# Minibinder edits against peptide deformylase

The target is peptide deformylase from Bacteroidota.

Target sequence: MIYPIVAYGNPVLRKECDEIDEGKDISELIENMFQTMYAAKGVGLAAPQIGKSLRLFVVDATPFSEDEPEGEFEKIDFSKLKQLKKVFINPIIEDQMGQKWPFSEGCLSIPGIREDVVRKSEIEVSYFDENWNFKEEVFRGVGARIIQHEYDHIEGVLFTDHLNPFKRQLLKRKFTDISKGKVDVDYKMKFIR

Starting binder: QTPYEKYLESQLDKLMEEIEEMLKSGEIDDDEYLYFFDLFEEAIDNGNYEKFIEKARKFLKER

Predicted complex (target, then binder):
Amino acid sequence: MIYPIVAYGNPVLRKECDEIDEGKDISELIENMFQTMYAAKGVGLAAPQIGKSLRLFVVDATPFSEDEPEGEFEKIDFSKLKQLKKVFINPIIEDQMGQKWPFSEGCLSIPGIREDVVRKSEIEVSYFDENWNFKEEVFRGVGARIIQHEYDHIEGVLFTDHLNPFKRQLLKRKFTDISKGKVDVDYKMKFIR
Amino acid sequence: QTPYEKYLESQLDKLMEEIEEMLKSGEIDDDEYLYFFDLFEEAIDNGNYEKFIEKARKFLKER
């Protein structure tokens, strides 16, 4: 099943999401979230983006691994991206570390907008996987960035909240167009009106 | 753009962020949030920032 993606303006994108009771069978929801993400050609999808206020997101960055970057650091990061297909249930970013770096972010709920966002380069995350196994992991580089972006969603934060006030002001009419359904995308969306 | 208009834009952003925090904490519901969100978008569309600012300031002060 492919869900419509909830657009900017919907209250569900601004809420702190609810934890999922440990051991609950959400396997169908997880599968549908992956299908929804793939149909939209995304690398991450959080439950609020499909209208569900749950502390759940999915990531599949394996398509990024097909474009090897120049530079030693970037090669190491892409090597780990080949293995980054994961489910995050009730995740907690325990720590953010390393140097701040800019990276171009976009969001399926805010189509047609890509902007540089500055975040720390490393994160320590505790979470449950799709089998309810507890995990603690450190992610770096682009992998960390994708997870930070999706984690923001379950905290009611959008990547545009990180932009400076001048950039946000320049984009306000585009945000309003999105909330009103004035978009040109090849995936299903749900609008507040 | 006048300095007063810049001031109003900064107040629009500040007050909408405060409303968003209230939704996040559960102090307001979806309908209350959407009331202010519609006024916020109306201000962006037609430049009537003062209507949103007045209503939001009153609401926040009464809490």
């Amino acid at each position: 099943m492919i869900y419509p993606i909830v657009a900017y303006g919907n209250p569900v994108l601004r809420k702190e999401c609810d934890e999922i009771d440990e051991g609950k069978d959400i396997s169908e929801l997880i599968e549908n979230m992956f299908q929804t993400m793939y149909a939209a050609k995304g690398v991450g999808l959080a439950a609020p983006q499909i209208g569900k206020s749950l502390r759940l997101f999915v990531v599949d960055a394996t398509p990024f691994s097909e474009d090897e970057p120049e530079g030693e650091f970037e090669k190491i990061d892409f090597s780990k991206l080949k293995q980054l297909k994961k489910v995050f249930i009730n995740p907690i970013i325990e720590d953010q570390m390393g140097q701040k770096w800019p990276f171009s972010e976009g969001c399926l709920s805010i189509p047609g907008i890509r902007e540089d966002v500055v975040r720390k380069s490393e994160i320590e995350v505790s979470y449950f996987d799709e089998n309810w196994n507890f995990k603690e992991e450190v992610f770096r580089g682009v992998g960390a960035r994708i997870i930070q972006h999706e984690y923001d969603h379950i905290e009611g934060v959008l990547f545009t909240d990180h932009l400076n006030p001048f950039k946000r002001q320049l984009l306000k009419r585009k945000f309003t167009d999105i909330s009103k359904g004035k978009v040109d995308v090849d995936y299903k969306m749900k609008f507040i009106r | 753009q006048t300095p007063y208009e810049k001031y109003l834009e900064s107040q629009l952003d500040k007050l909408m962020e405060e409303i968003e925090e209230m939704l996040k904490s559960g102090e307001i519901d979806d309908d209350e949030y959407l009331y202010f969100f519609d006024l916020f978008e109306e201000a962006i569309d037609n430049g009537n920032y003062e209507k949103f600012i007045e209503k939001a300031r009153k609401f926040l002060k009464e809490r």

All structures and binding effects here are computed predictions rather than measurements.

## The target surface from Q169 to K180

The first mutant carries E41Q in binder helix 2, where the glutamate rests against target T176 and hydrogen bonds to S179. Relative to the starting design, this variant is predicted to reduce binding. The glutamine keeps the T176 contact and moves its hydrogen bond there from S179. Giving up a negative charge near target K180 while remaining polar may be a poor trade.

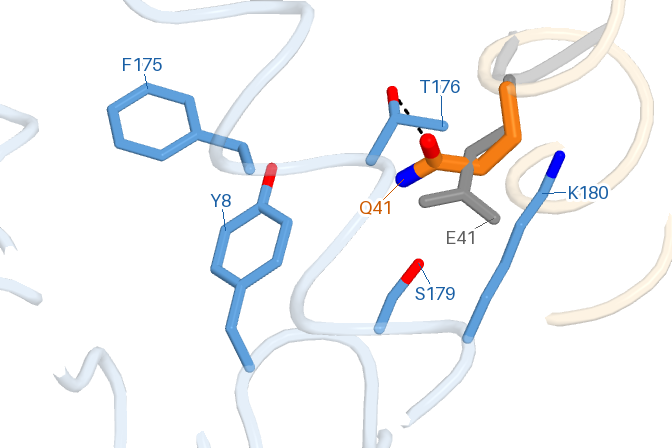
E41Q beside target T176, S179 and K180, with the old side chain in gray, the new one in orange and target residues in blue. These views use one predicted model apiece and draw its polar contacts as dashes; the text goes by what most predictions agree on, which may be fewer bonds.

E41V replaces the same glutamate with a small, branched hydrocarbon. With this edit introduced, predicted affinity rises, and the mutant becomes the best design so far. Valine lies against target T176 with no bond to S179, and binder I44 now reaches T176 too. Compact nonpolar packing around the threonine seems to be worth more than the hydrogen bond.

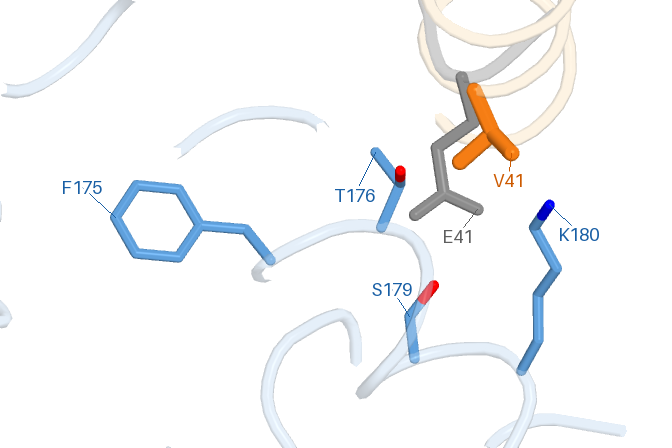
E41V with target F175, T176, S179 and K180.

E9T shortens a helix 1 residue that touches and hydrogen bonds to target Q169. The binder is expected to bind about as well as before, so the edit is not kept. Threonine retains the contact without the hydrogen bond, suggesting that this bond adds little.

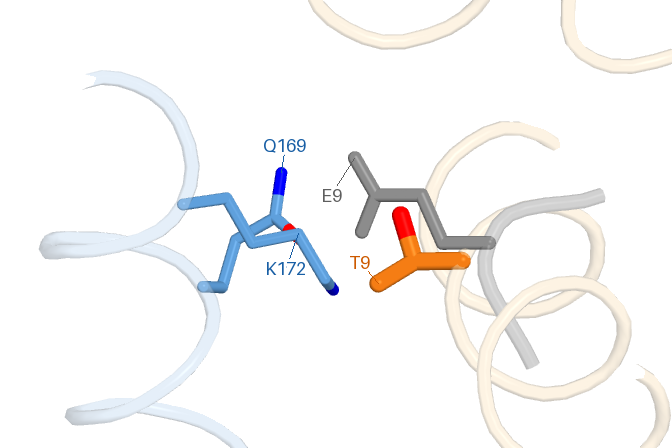
E9T with target Q169 and K172.

F40L removes a helix 2 aromatic ring that leans on target K172 and T176. Incorporating it leaves modelled affinity about the same, and F40 stays. Leucine makes no consistent contact with the target, so the ring's packing appears dispensable.

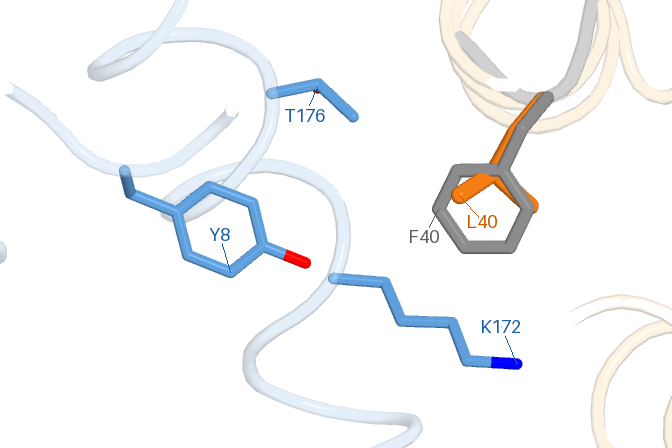
F40L with target Y8, K172 and T176.

Y33E, I44V and D45E come together in helix 2. Y33 sits against target P11; I44 contacts K172, R173 and T176, with a backbone hydrogen bond to R173; and D45 forms salt bridges with R173 and K180. With these edits, binding would probably be severely compromised, and they are dropped. No reliable bound arrangement emerges. Placing a charge against the nonpolar proline is a plausible cause, though this mutant cannot separate the edits.

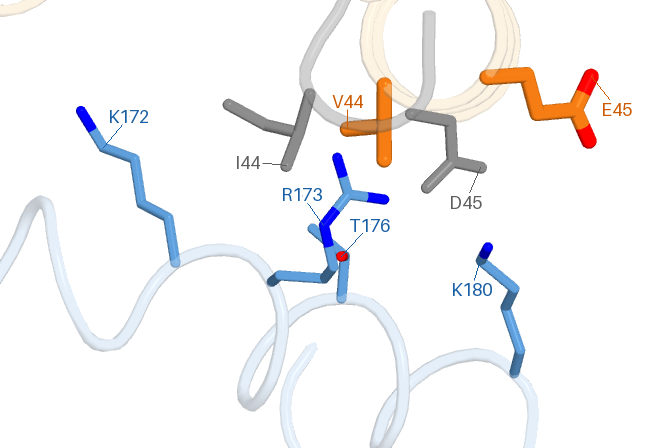
I44V and D45E overlaid on the earlier pose, with target K172, R173, T176 and K180.

V41R puts a long, positive side chain in place of the binder valine that touches target T176. Compared with the best design so far, it is predicted to weaken binding, and valine stays. Arginine contacts T176 and K180 and restores a hydrogen bond to S179, but its charge may be unwelcome beside the lysine. With both arginine and glutamate bonding to S179 yet trailing valine, that bond looks less useful than a small nonpolar side chain.

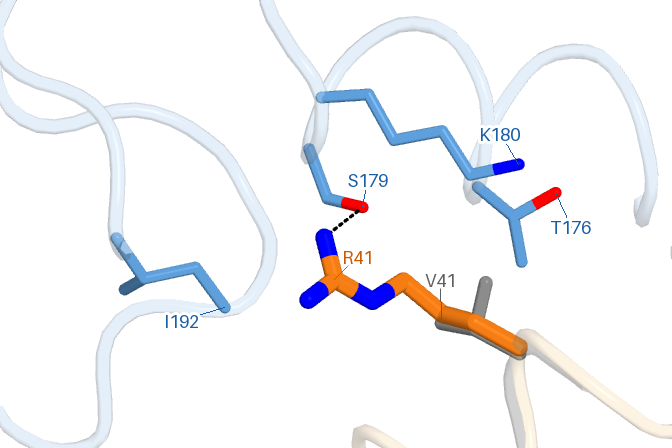
V41R with target T176, S179, K180 and I192.

## The P11 patch and the contacts flanking it

The next mutant combines D13W, L23E and D30I. In helix 1, D13 pairs with target K172, and L23 nestles against P11, R14 and K15. In helix 2, D30 touches P11 and pairs with K15. With these edits introduced, computed affinity falls sharply, and none is kept. The binder docks differently: W13 takes over the target patch that L23 held, E23 moves to I192 and R193, and I30 meets K180 and I192. Removing salt bridges while charging a nonpolar contact probably undermines the original fit.

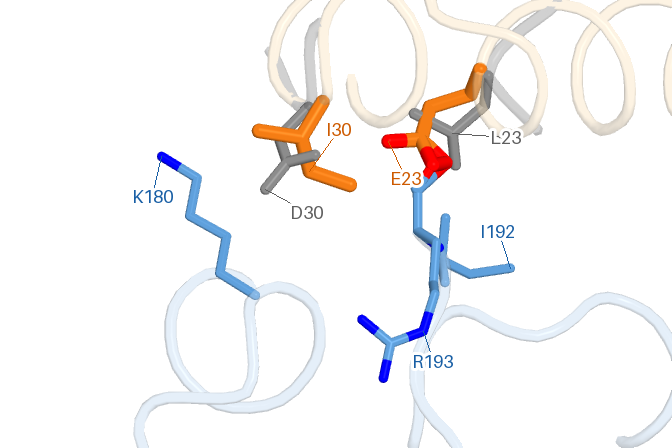
L23E and D30I near target K180, I192 and R193, with the earlier binder overlaid on the mutant's pose.

E9N, L23D and L34S alter the binder glutamate bonded to target Q169, the leucine on P11, R14 and K15, and a helix 2 leucine on P11 and I192. The prediction is for much poorer binding, so the edits are discarded. The model cannot place the binder with confidence. Since position 9 tolerates threonine, the likelier problem is trading both leucines around P11 for short polar residues.

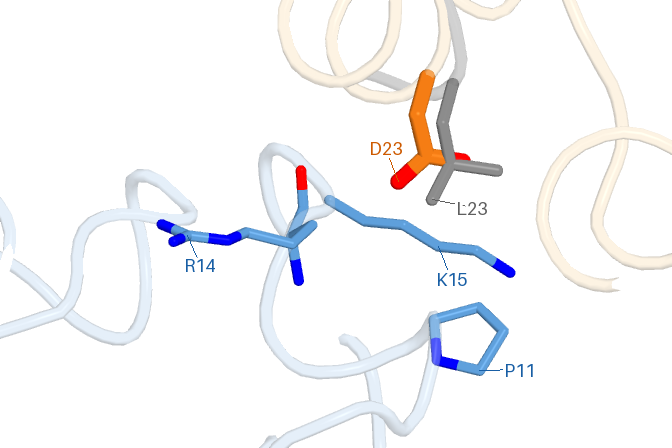
L23D overlaid on the earlier pose, with target P11, R14 and K15.

I44V, now alone, trims a methyl group from the binder residue contacting target K172, R173 and T176. Incorporating it should leave predicted affinity essentially unchanged, and the best design so far keeps I44. Valine touches the same residues, although the backbone hydrogen bond to R173 is absent, and binder V41 gains contact with target K180. The methyl group seems unnecessary, which points toward Y33E or D45E in the earlier combination.

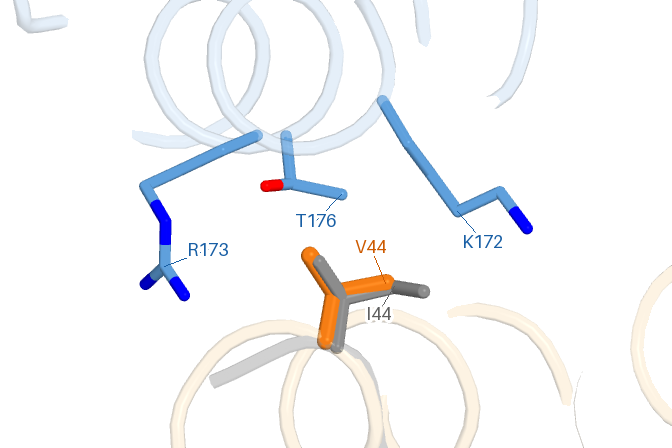
I44V with target K172, R173 and T176.

L23I, F37K and I44Y change nonpolar contacts across the interface. L23 meets target P11, R14 and K15; F37, in helix 2, lies among Y8, G9, S179 and I192; and I44 meets K172, R173 and T176. If these edits were made, binding would probably be weaker, and they are not adopted. The modelled binder shifts, putting I23 on target L170, K37 on N164 and F166, and Y44 on P165. Lysine may be a poor substitute for a broad aromatic ring, but any of the edits could contribute.

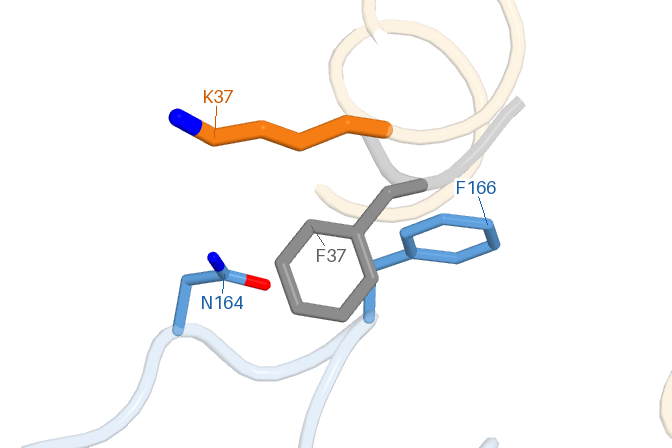
F37K near target N164 and F166, with the earlier binder overlaid on the mutant's pose.

E9K, D30E and L34E reverse the binder's charge beside target Q169, lengthen the acid paired with K15, and charge the position that packs against P11 and I192. This variant is predicted to reduce binding greatly and is set aside. Its position on the target is uncertain. Burying a carboxylate against proline and isoleucine would be costly, making L34E a suspect, though it is not tested alone.

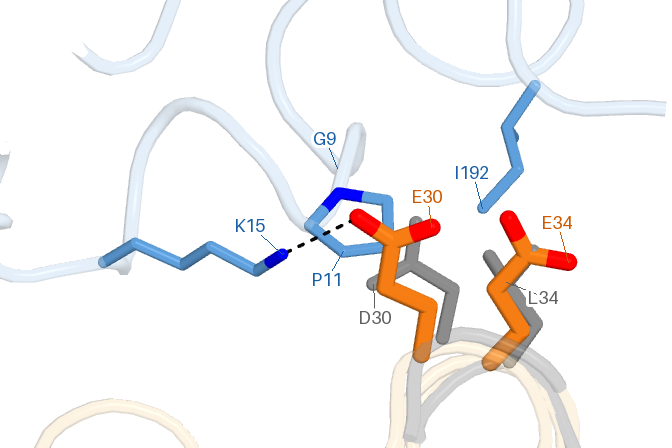
L34E and D30E with target G9, P11, K15 and I192.

## The target stretch from Y8 to E16

D30W replaces the binder aspartate that touches target P11 and forms a salt bridge with K15. With it introduced, predicted affinity drops steeply, so D30 stays. This single edit is enough to leave no trustworthy docking. Tryptophan cannot supply the negative charge and may be too bulky for the space beside P11.

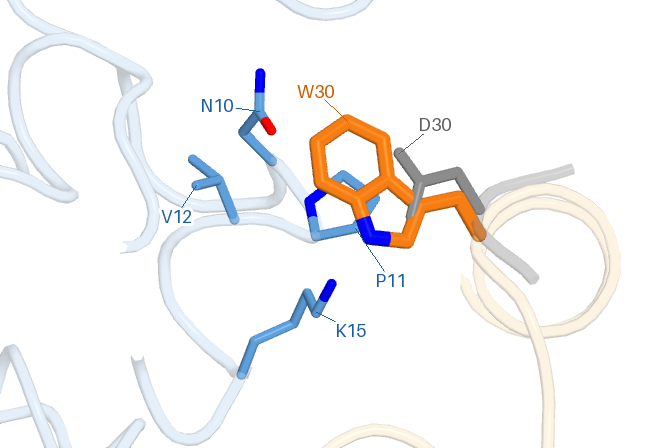
D30W with target N10, P11, V12 and K15.

K24M, L34V and D45F are made together. K24, in helix 1, touches target E16 and hydrogen bonds to the E155 backbone; L34 contacts P11 and I192; and D45 pairs with R173 and K180. The binder is expected to bind far worse, and the edits are left behind. No well-defined complex results. Methionine and phenylalanine cannot make the old polar interactions, and valine has less reach than leucine, so the losses may add up.

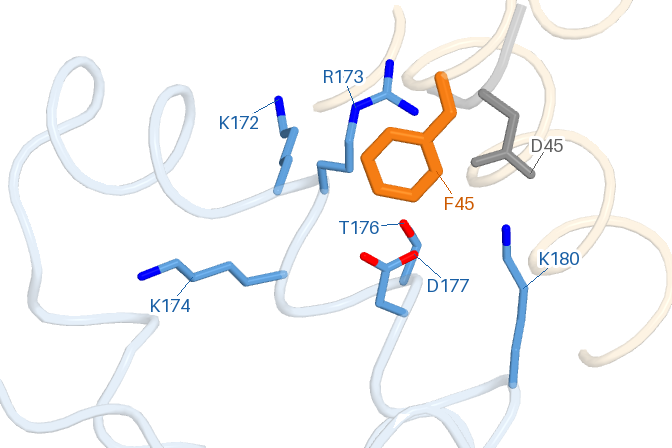
D45F overlaid on the earlier pose, with target residues including R173, T176, D177 and K180.

F37I swaps the binder ring lying among target Y8, G9, S179 and I192 for a branched aliphatic side chain. Incorporating it causes a large loss of predicted affinity, and F37 is retained. The binder no longer has a dependable placement. Hydrophobicity alone seems insufficient: a flat ring can probably cover the surface over G9 and span Y8 to I192 in a way isoleucine cannot.

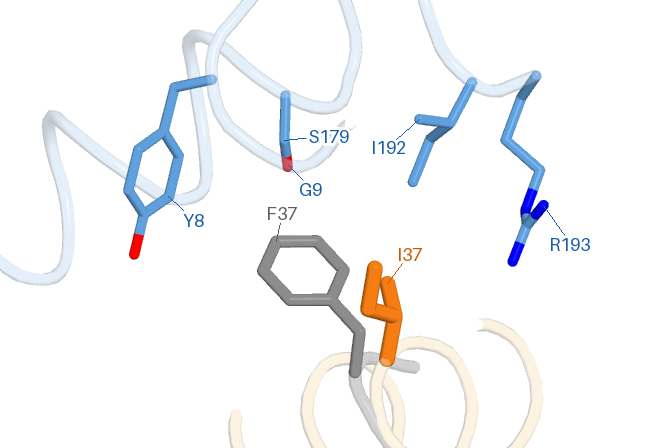
F37I overlaid on the earlier pose, with target Y8, G9, S179, I192 and R193.

The next mutant carries E20R, L23F and Y49H. E20, in helix 1, forms a salt bridge with target R14; L23 contacts P11, R14 and K15; and Y49, in helix 3, only grazes Q169. With these edits, binding would probably be badly compromised, so none goes forward. The model gives no convincing bound structure. Arginine facing R14 may turn attraction into repulsion, and a rigid ring at 23 may crowd its neighbors, but neither effect is isolated.

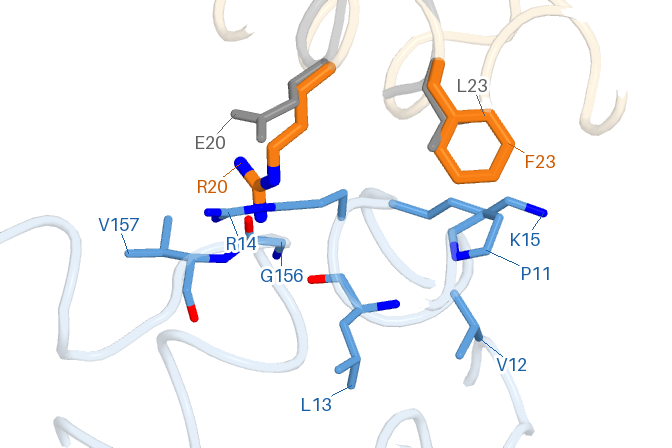
E20R and L23F overlaid on the earlier pose, with target residues including P11, R14 and K15.

L23M, K24R and I44V act on the binder leucine at target P11, R14 and K15, the lysine at E16 and E155, and the isoleucine at K172, R173 and T176. Relative to the best design so far, this variant is predicted to improve binding, and all three edits are kept. M23 and V44 preserve their predecessors' contacts. R24 lies along target E155, G156 and V157 and hydrogen bonds to the G156 backbone, while its own backbone bonds with those of R14 and E16. Binder Y33 also gains contact with target R14.

These gains apparently outweigh like charges sitting close together, binder R24 near target R14 and binder E20 near target D161. Because I44V alone changes little, the benefit probably involves L23M, K24R or both.

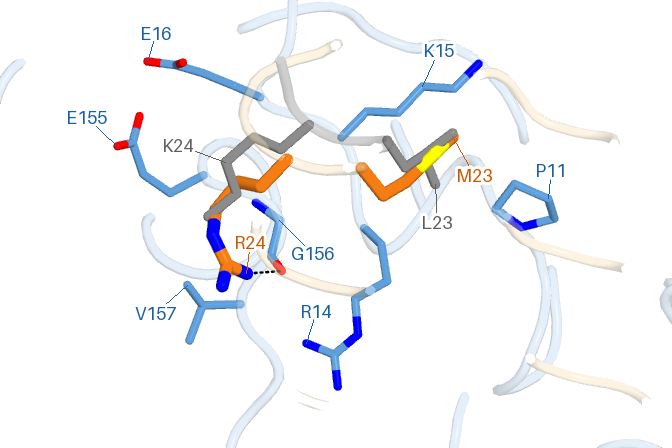
K24R and L23M with target P11, R14, K15, E16, E155, G156 and V157.

## The whole interface

The best design overall carries L23M, K24R, E41V and I44V. It is predicted to bind better than the starting design, with a confidently modelled interface.

Final binder: QTPYEKYLESQLDKLMEEIEEMMRSGEIDDDEYLYFFDLFVEAVDNGNYEKFIEKARKFLKER

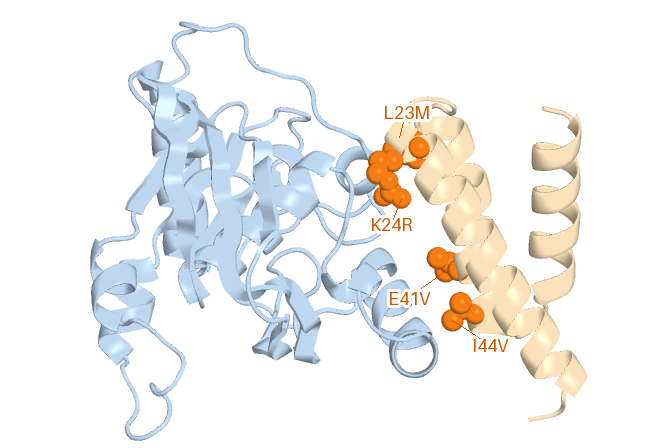
The final complex, with the target in pale blue, the binder in pale orange and side chains that differ from the start as orange spheres.

The predictions favor a binder that covers target P11 and the neighboring Y8, G9 and I192 with well-fitted hydrophobic side chains. The clearest single-edit evidence supports phenylalanine at binder position 37 and, at the edge of that patch, aspartate at 30 paired with target K15. Combined edits suggest keeping methionine or leucine at 23, tyrosine at 33 and leucine at 34, with arginine at 24 along target E155 to V157.

Against target T176, the predictions favor compact nonpolar residues: valine at binder position 41, and valine or isoleucine at 44. Positions 9 and 40 each tolerate a smaller side chain. Binder acids at 13, 17, 20 and 45 complement target K172, R168, R14 and R173/K180 respectively, although their separate contributions are untested. The changes to avoid are charged or short polar replacements for the hydrophobic residues around P11, bulk at 30, loss of the ring at 37, and long polar side chains at 41.